Substitutions in a nanobody designed against universal stress protein UP12

Our target is UP12, a universal stress protein from the Pseudomonadota. The site spans helices, a short stretch of strand and several loops, and mixes hydrophobic side chains with polar ones.

The target sequence, possibly one domain of the protein, is: MARKILLAVDINNEEANKAPLAAALDLAHDGGVLHVVSVLPDFGFAQVSQYFPEGYEHKMIDEFTHSLAAWVKSHVPEGVEAHPHVAHGTIYDEVVKAGDKLGVDVIVIGSHRHALRDYLVGPNAERVVRHSNRSVYVARS

The starting nanobody is: QVQLVESGGGLVQAEGSLRLSCLVSGDVYFGIFMGWYRQAPGKQREFVARIILFFPPQYADSVRGRFTISKDNSKKTLYLQMGSLQPEDTAVYYCRLNQNGGYWGQGTQVTVSS

Structure prediction before any mutation:
């Protein structure tokens, strides 16, 4: 069975991606396809536009796209079909939208743990689980 | 939830140095748009320094050349290296992460004595 796996990554936090990547690779074995999404979050326009040249958002998206492609090349083994995808917006929304657009079988995301409780699922993972009709694998670190 | 915890503040003599840290925890992407602000007694909170991914760091004119902002993505920690400190730098320093409308730390006190 050739599975389509959506893996959500934070390209600026290598440690956070380790468990989700391992789970996604395991799920994509035997000819599965790995779609890797990273979401550039919204920032609030008033605090940014006055300090940067016009087109800064477009430049940031372009640079983020190149960084994600490089991340995929360096972290996903050459035997695995992998496709990078960048989205811009609310993290959980864009992950759910990407899963729907690509028709994935499983969405793999990491969990964030409350400092006092190691077993809690973070708001992004919780919202993906609540709002997606697809199977969701929450990888714990 | 998202937490930003500042540390490294304290009392230092003029011309001294301090390094502030901001540890980020929670379900956010680290290091894309973050910065430092400060608030002296009786004054409005003011910008000090910021990092936006893929762009050069920005600094307030009052700290340019004396302060350096940096980050460590693996530790989810933002830094502010403060050199040549003056009494006018006395303030509570706040870390900010610009995602989902913004998050603030609770601040760390920096006091510069003459």
């Amino acid at each position: 069975m050739a599975r389509k796996i959506l893996l959500a990554v934070d390209i600026n936090n290598e440690e956070a991606n380790k468990a989700p990547l391992a789970a996604a690779l395991d799920l994509a074995h035997d000819g599965g396809v790995l779609h890797v999404v990273s979401v550039l979050p919204d920032f609030g326009f008033a605090q940014v536009s006055q300090y940067f040249p016009e087109g800064y958002e477009h430049k940031m998206i372009d640079e983020f796209t190149h960084s994600l492609a490089a991340w995929v090349k360096s972290h996903v083994p050459e035997g695995v079909e992998a496709h990078p995808h960048v989205a811009h917006g609310t993290i959980y929304d864009e992950v759910v939208k990407a899963g729907d657009k690509l028709g994935v079988d499983v969405i793999v995301i990491g969990s964030h743990r409350h400092a006092l409780r190691d077993y809690l699922v973070g708001p992004n993972a919780e919202r993906v689980v609540r709002h997606s009709n697809r199977s969701v694998y929450v990888a714990r670190s | 939830q998202v937490q930003l915890v500042e540390s490294g503040g304290g009392l230092v003599q003029a011309e001294g140095s301090l390094r502030l840290s901001c540890l980020v925890s929670g379900d956010v992407y680290f290091g894309i748009f973050m910065g430092w602000y400060r608030q002296a007694p009786g004054k409005q909170r003011e910008f000090v320094a910021r990092i936006i991914l893929f762009f050069p760091p920005q600094y307030a004119d009052s700290v340019r050349g004396r302060f350096t902002i940096s980050k460590d993505n693996s530790k989810k920690t933002l830094y502010l290296q403060m050199g040549s400190l003056q009494p006018e730098d006395t303030a509570v320093y706040y870390c900010r992460l610009n995602q989902n409308g913004g998050y603030w730390g609770q601040g760390t006190q920096v006091t510069v004595s003459s």

Numbering is sequential along each chain and follows no antibody scheme. All structures and effects on binding are a prediction model's guesses, presumably sensible but never measured. Each step modifies the best design so far, which we call the parent sequence.

We begin with Y29N, F33M and F55M. In the binder's CDR1, Y29 hydrogen-bonds to the target's V9 backbone and lies against D10, V39, P41 and I91, while F33 meets target F43 and V48. In CDR2, F55 rests on target F52, Y56, K59 and M60. The combination is predicted to impair binding. The variant cannot be placed reliably, perhaps because three aromatic rings disappear at once.

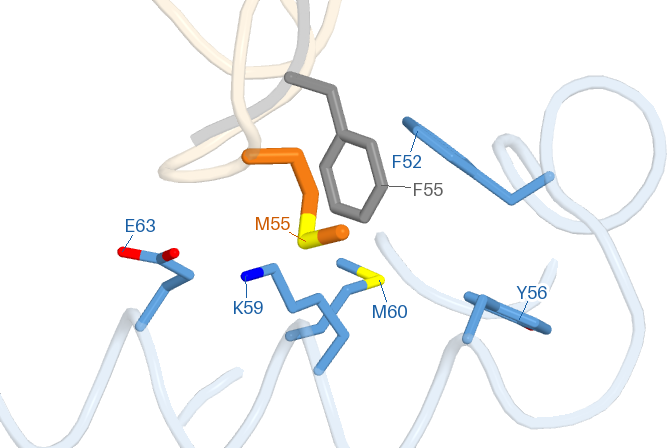
Binder F55M beside target F52, Y56, K59 and M60, with the old side chain gray, the new one orange and target residues blue. Throughout, dashed lines are the polar contacts of just the one model drawn; the discussion ignores those that don't recur across predictions.

Next, R50K changes a CDR2 arginine that leans on target Y51. This variant is expected to be a weaker binder. No dependable arrangement emerges, but since lysine keeps the charge, arginine's shape may matter.

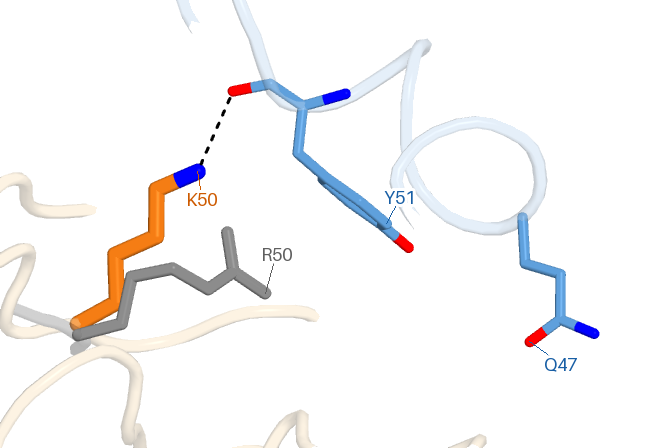
Binder R50K near target Q47 and Y51.

Now take F33V, L53R and Q58D. Binder F33 touches target F43 and V48, L53 touches target N12, and Q58 contacts target F52 and hydrogen-bonds to the Y51 backbone. The variant underperforms in silico. Its placement is uncertain, and we cannot separate the lost ring from the added charges.

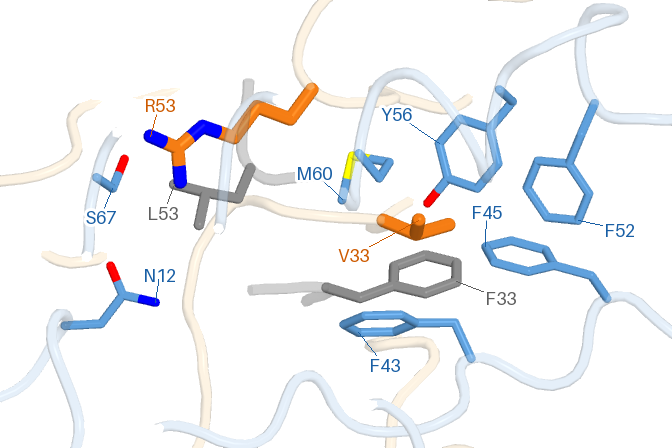
Binder F33V and L53R with target N12, F43, F52 and M60.

Y29L alone replaces the tyrosine that reaches the target's V9 backbone and sits against P41 and I91. It is predicted to weaken binding, so the starting design remains the parent sequence. There is no trustworthy complex to inspect, though in this background the tyrosine's hydrogen bond may help seat the loop.

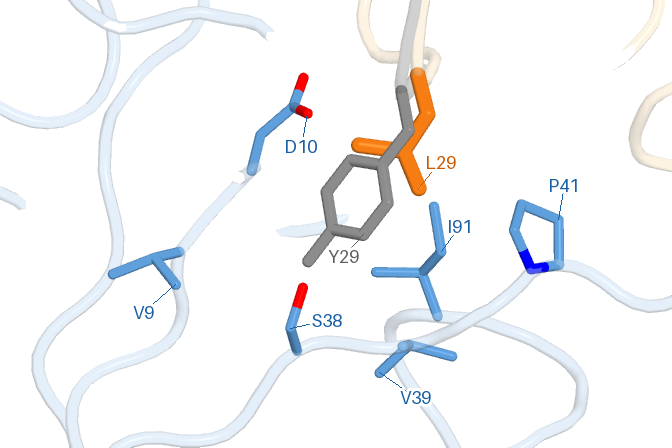
Binder Y29L among target V9, D10, P41 and I91.

The next step combines I32F, F54Y and N98E. Binder I32 contacts target P41 and F43, F54 lies along the target helix at M60, E63 and F64, and N98 in CDR3 grazes target D42 and F43. The modelled interface improves, and all three substitutions are carried forward. F32 additionally reaches target L40 and F64, Y54 adds a hydrogen bond to target S67, and E98 stays peripheral. Fuller hydrophobic packing and a well-placed hydroxyl are plausible reasons, though neither is isolated.

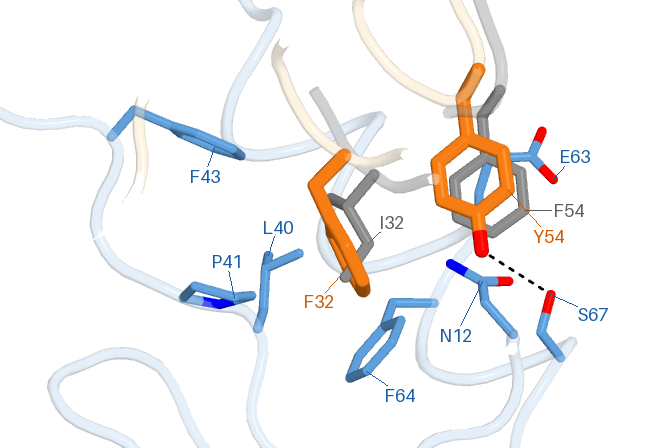
Binder I32F and F54Y with target L40, P41, F64 and S67.

F55I exchanges a binder ring that now lies against target P53, Y56, K59 and M60. The modelled interface deteriorates. Isoleucine keeps only P53 and Y56, and the nanobody shifts, drawing its Y29 away from target D10 and I91. A shorter, branched side chain probably cannot span this helical surface.

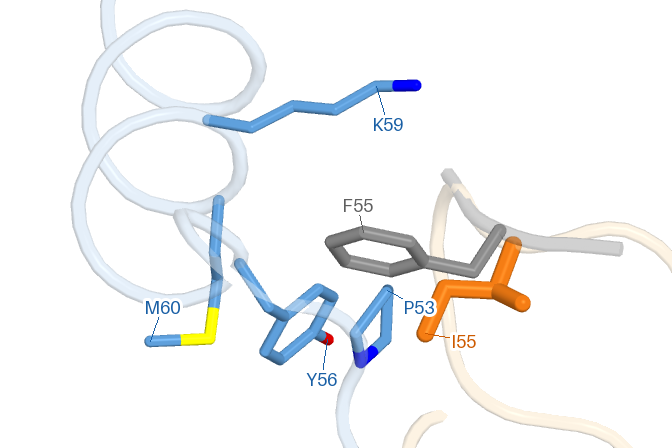
Binder F55I against target P53, Y56, K59 and M60.

Consider F32Y, F33L and Y54F together. Binder F32 sits among target L40, P41, F43 and F64, F33 touches target F43, V48 and F52, and Y54 bonds to target S67. Predicted binding is essentially unchanged, and the parent sequence stays. Y32 gains a hydrogen bond to target D10, while F54 loses the one to S67 and L33 retains only target F43. Gains and losses may cancel.

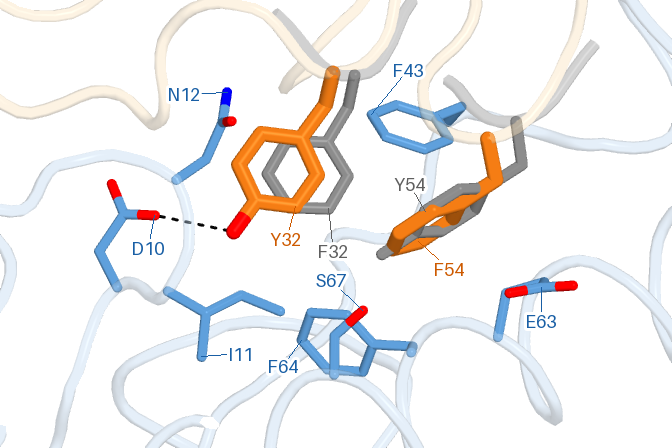
Binder F32Y and Y54F with target D10, N12, F64 and S67.

L53Q alters a CDR2 leucine that now only brushes target N12 and M60. It is predicted to improve binding and joins the parent sequence. Glutamine hydrogen-bonds to N12, which suggests that an amide suits this polar loop residue better than a loosely packed hydrocarbon does.

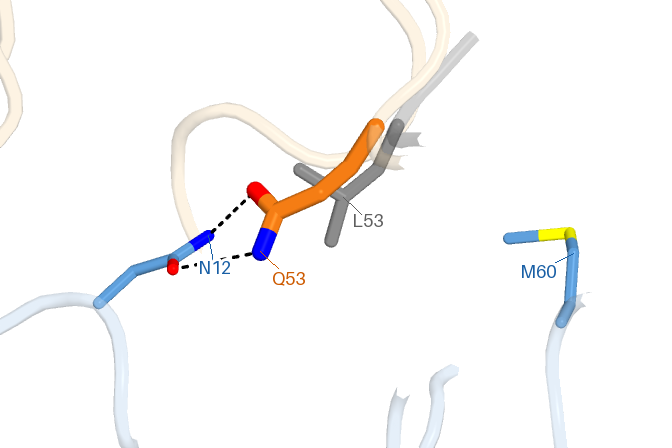
Binder L53Q near target N12 and M60.

Then come D27E, F32L and F55L. Binder D27 nestles against target G122 and P123 and hydrogen-bonds to both the backbone and side chain of N124. F32 covers the target's P41 and F64 patch, and F55 its Y56 and M60 patch. The result is expected to be a much weaker binder, with no reliable placement. A longer acid may misalign the hydrogen bonds, and the leucines may underfill both patches.

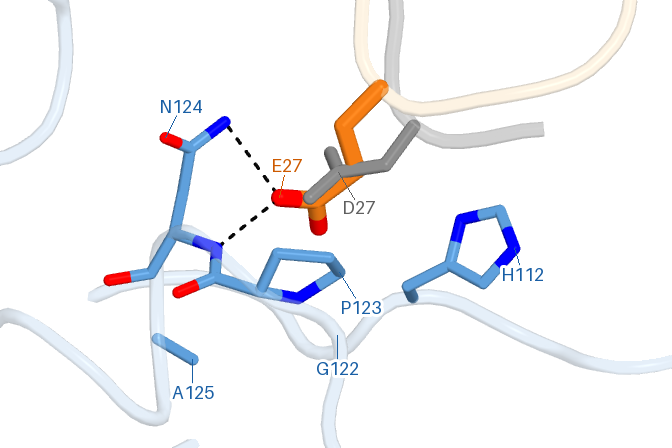
Binder D27E beside target H112, G122, P123 and N124.

Another step brings D27N, Y29I and R50Y. Binder D27 holds target N124, Y29 contacts target D10, P41 and I91, and R50 skims target Y51. This variant underperforms the parent sequence in silico. N27 bonds to target H112 and N124 but loses the N124 backbone, I29 loses target D10, and Y50 gains target V48 and F52. The lost backbone bond may outweigh the new packing, although no single cause is established.

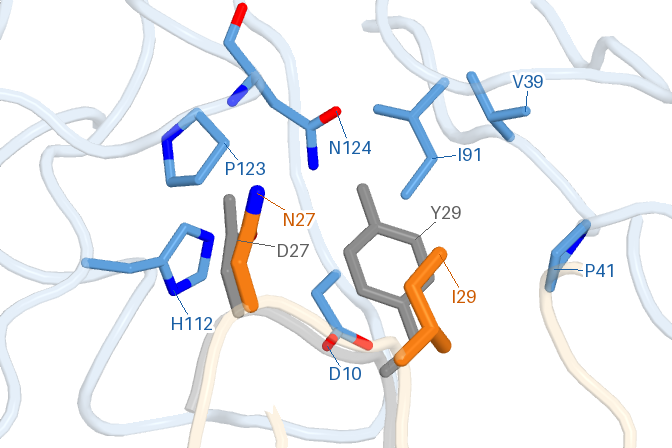
Binder D27N and Y29I with target D10, P41, H112 and N124.

Y29L now returns alongside F33Y and R96M. Binder Y29 touches target D10, P41 and I91, F33 touches target F43 and V48, and R96 in CDR3 has no consistent partner. The trio outperforms in silico and becomes the parent sequence. L29 keeps those contacts, Y33 lies on target P41, F43 and M60, and M96 finds target F45. Binder N100 also gains a backbone-to-backbone hydrogen bond with target D42. Closer engagement of CDR3 may explain the gain. Since Y29L alone was unfavorable earlier, its effect either depends on context or is outweighed here.

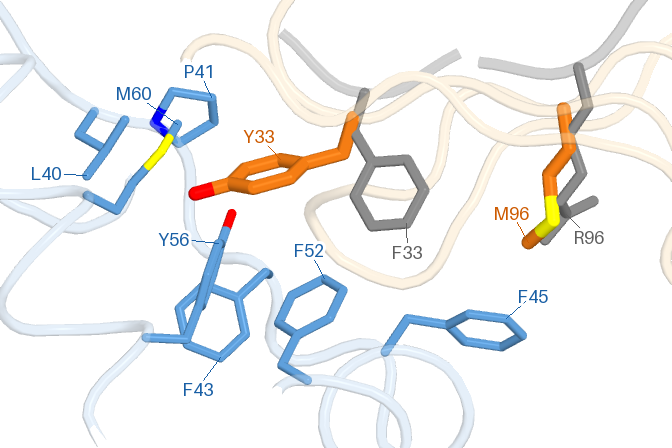
Binder F33Y and R96M with target P41, F43, F45 and M60.

We turn to F32L, R50S and Q99A. Binder F32 contacts target N12, L40, P41 and F64, R50 lightly meets target V48, Y51 and F52, and Q99 rests on target P41. The modelled interface deteriorates sharply. L32 gives up N12 and L40 while gaining target F43, S50 has no lasting contact, and A99 keeps P41. Binder Y33 also loses target P41 and M60, so the ring at position 32 may support its neighbor's packing.

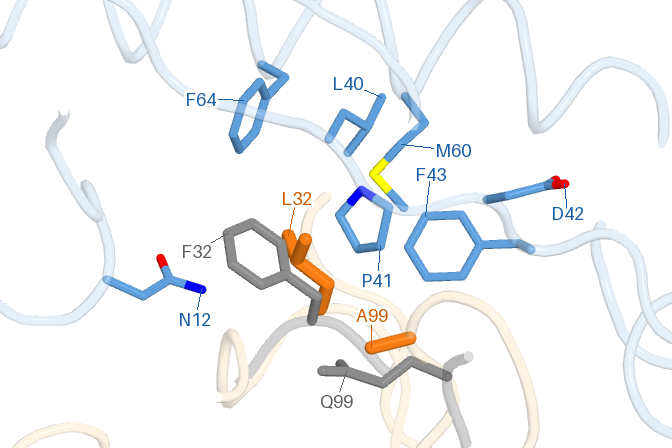
Binder F32L and Q99A with target N12, L40, P41 and F64.

I52A, Y54N and M96F come next. Binder I52 touches target F52, Y54 lies on the target helix and bonds to S67, and M96 meets target F45. These substitutions are predicted to impair binding severely. The model settles on no convincing complex. Lost CDR2 packing is one possible cause, and a rigid ring at position 96 is another.

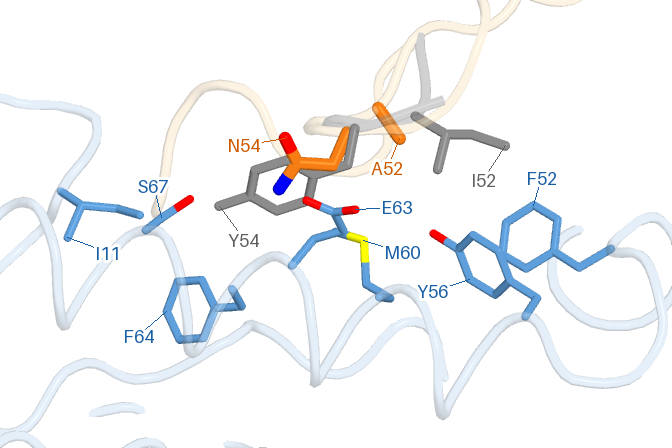
Binder Y54N and I52A, overlaid on the parent's pose, near target F52, M60, F64 and S67.

With G31E, F32L and Q58F, we change a glycine just within reach of target N12, the ring covering target L40, P41 and F64, and a glutamine grazing target Y51 and F52. The variant is expected to be a far weaker binder, and its position is unresolved. Besides the lost ring, replacing glycine could strain CDR1.

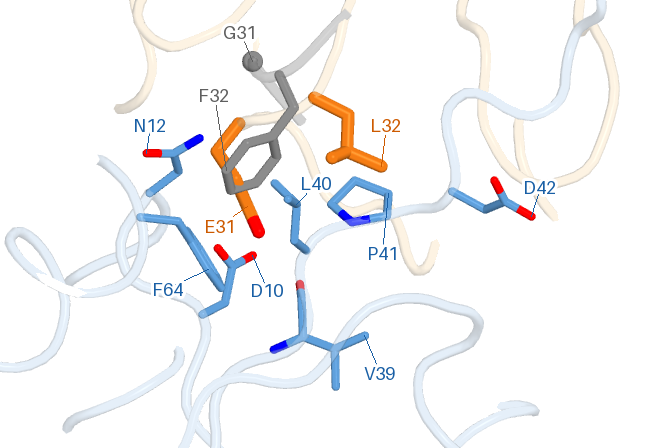
Binder F32L and G31E, overlaid on the parent's pose, near target N12, L40, P41 and F64.

D27I replaces only the aspartate that touches target H112 and P123 and hydrogen-bonds to N124. It underperforms by a wide margin in silico. No reliable contacts can be read, but isoleucine's side chain cannot accept hydrogen bonds, so a polar anchor is probably lost.

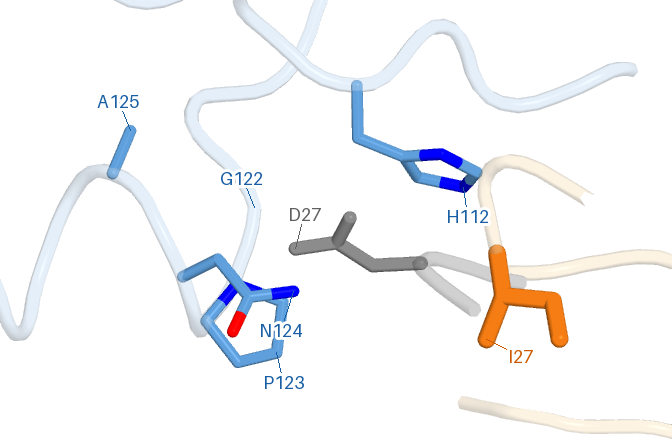
Binder D27I, overlaid on the parent's pose, beside target H112, P123 and N124.

N100G removes the side chain of the CDR3 residue whose backbone pairs with target D42. It is predicted to impair binding. That pairing survives, so the local contact does not explain the result. Elsewhere, binder Y33 trades target P41 and M60 for V48, and the backbone of D27 loses its bond to target N124, perhaps because a looser CDR3 lets the interface rearrange.

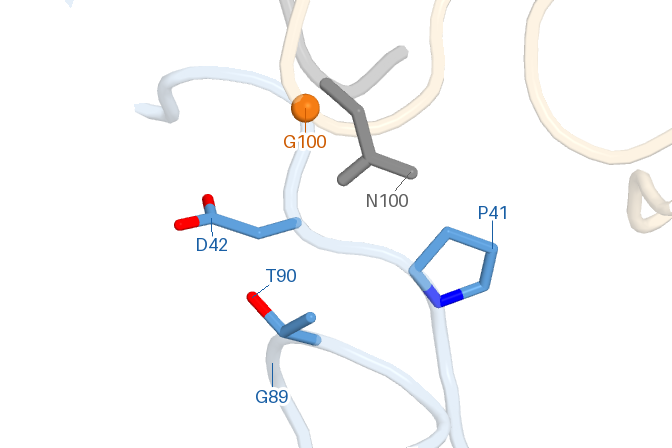
Binder N100G near target P41, D42, G89 and T90.

The best design overall carries Y29L, I32F, F33Y, L53Q, F54Y, R96M and N98E. It is expected to be a far stronger binder than the start, and its interface is modelled with confidence.

Its sequence is: QVQLVESGGGLVQAEGSLRLSCLVSGDVLFGFYMGWYRQAPGKQREFVARIIQYFPPQYADSVRGRFTISKDNSKKTLYLQMGSLQPEDTAVYYCMLEQNGGYWGQGTQVTVSS

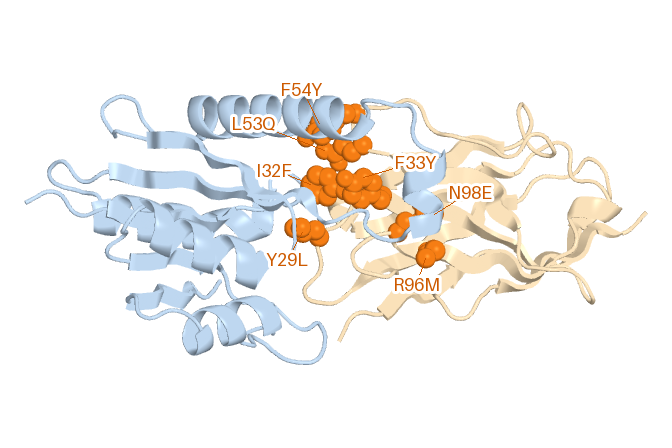
The whole final complex, with the target pale blue, the binder pale orange and side chains that differ from the start as orange spheres.

So what does UP12 want from a binder? The predictions favor a hydrophobic center with hydrogen bonds around it. In CDR1, they favor aspartate at 27 for target N124, and aromatic rings at 32 and 33 for the surface around target P41, F43 and F64. In CDR2, they favor glutamine at 53 for target N12, tyrosine at 54 for the helix bearing S67, and phenylalanine at 55 across target Y56, K59 and M60. In CDR3, they favor methionine at 96 against target F45 and asparagine at 100 beside target D42.

Single substitutions support the choices at 27, 53, 55 and 100, while the others rest on combined changes, and leucine at 29 is acceptable only in context. The predictions argue against a hydrophobic residue at 27, lysine at 50, isoleucine at 55 and glycine at 100. They also warn against leucine at 32, which is never tried alone but accompanies a large predicted loss every time.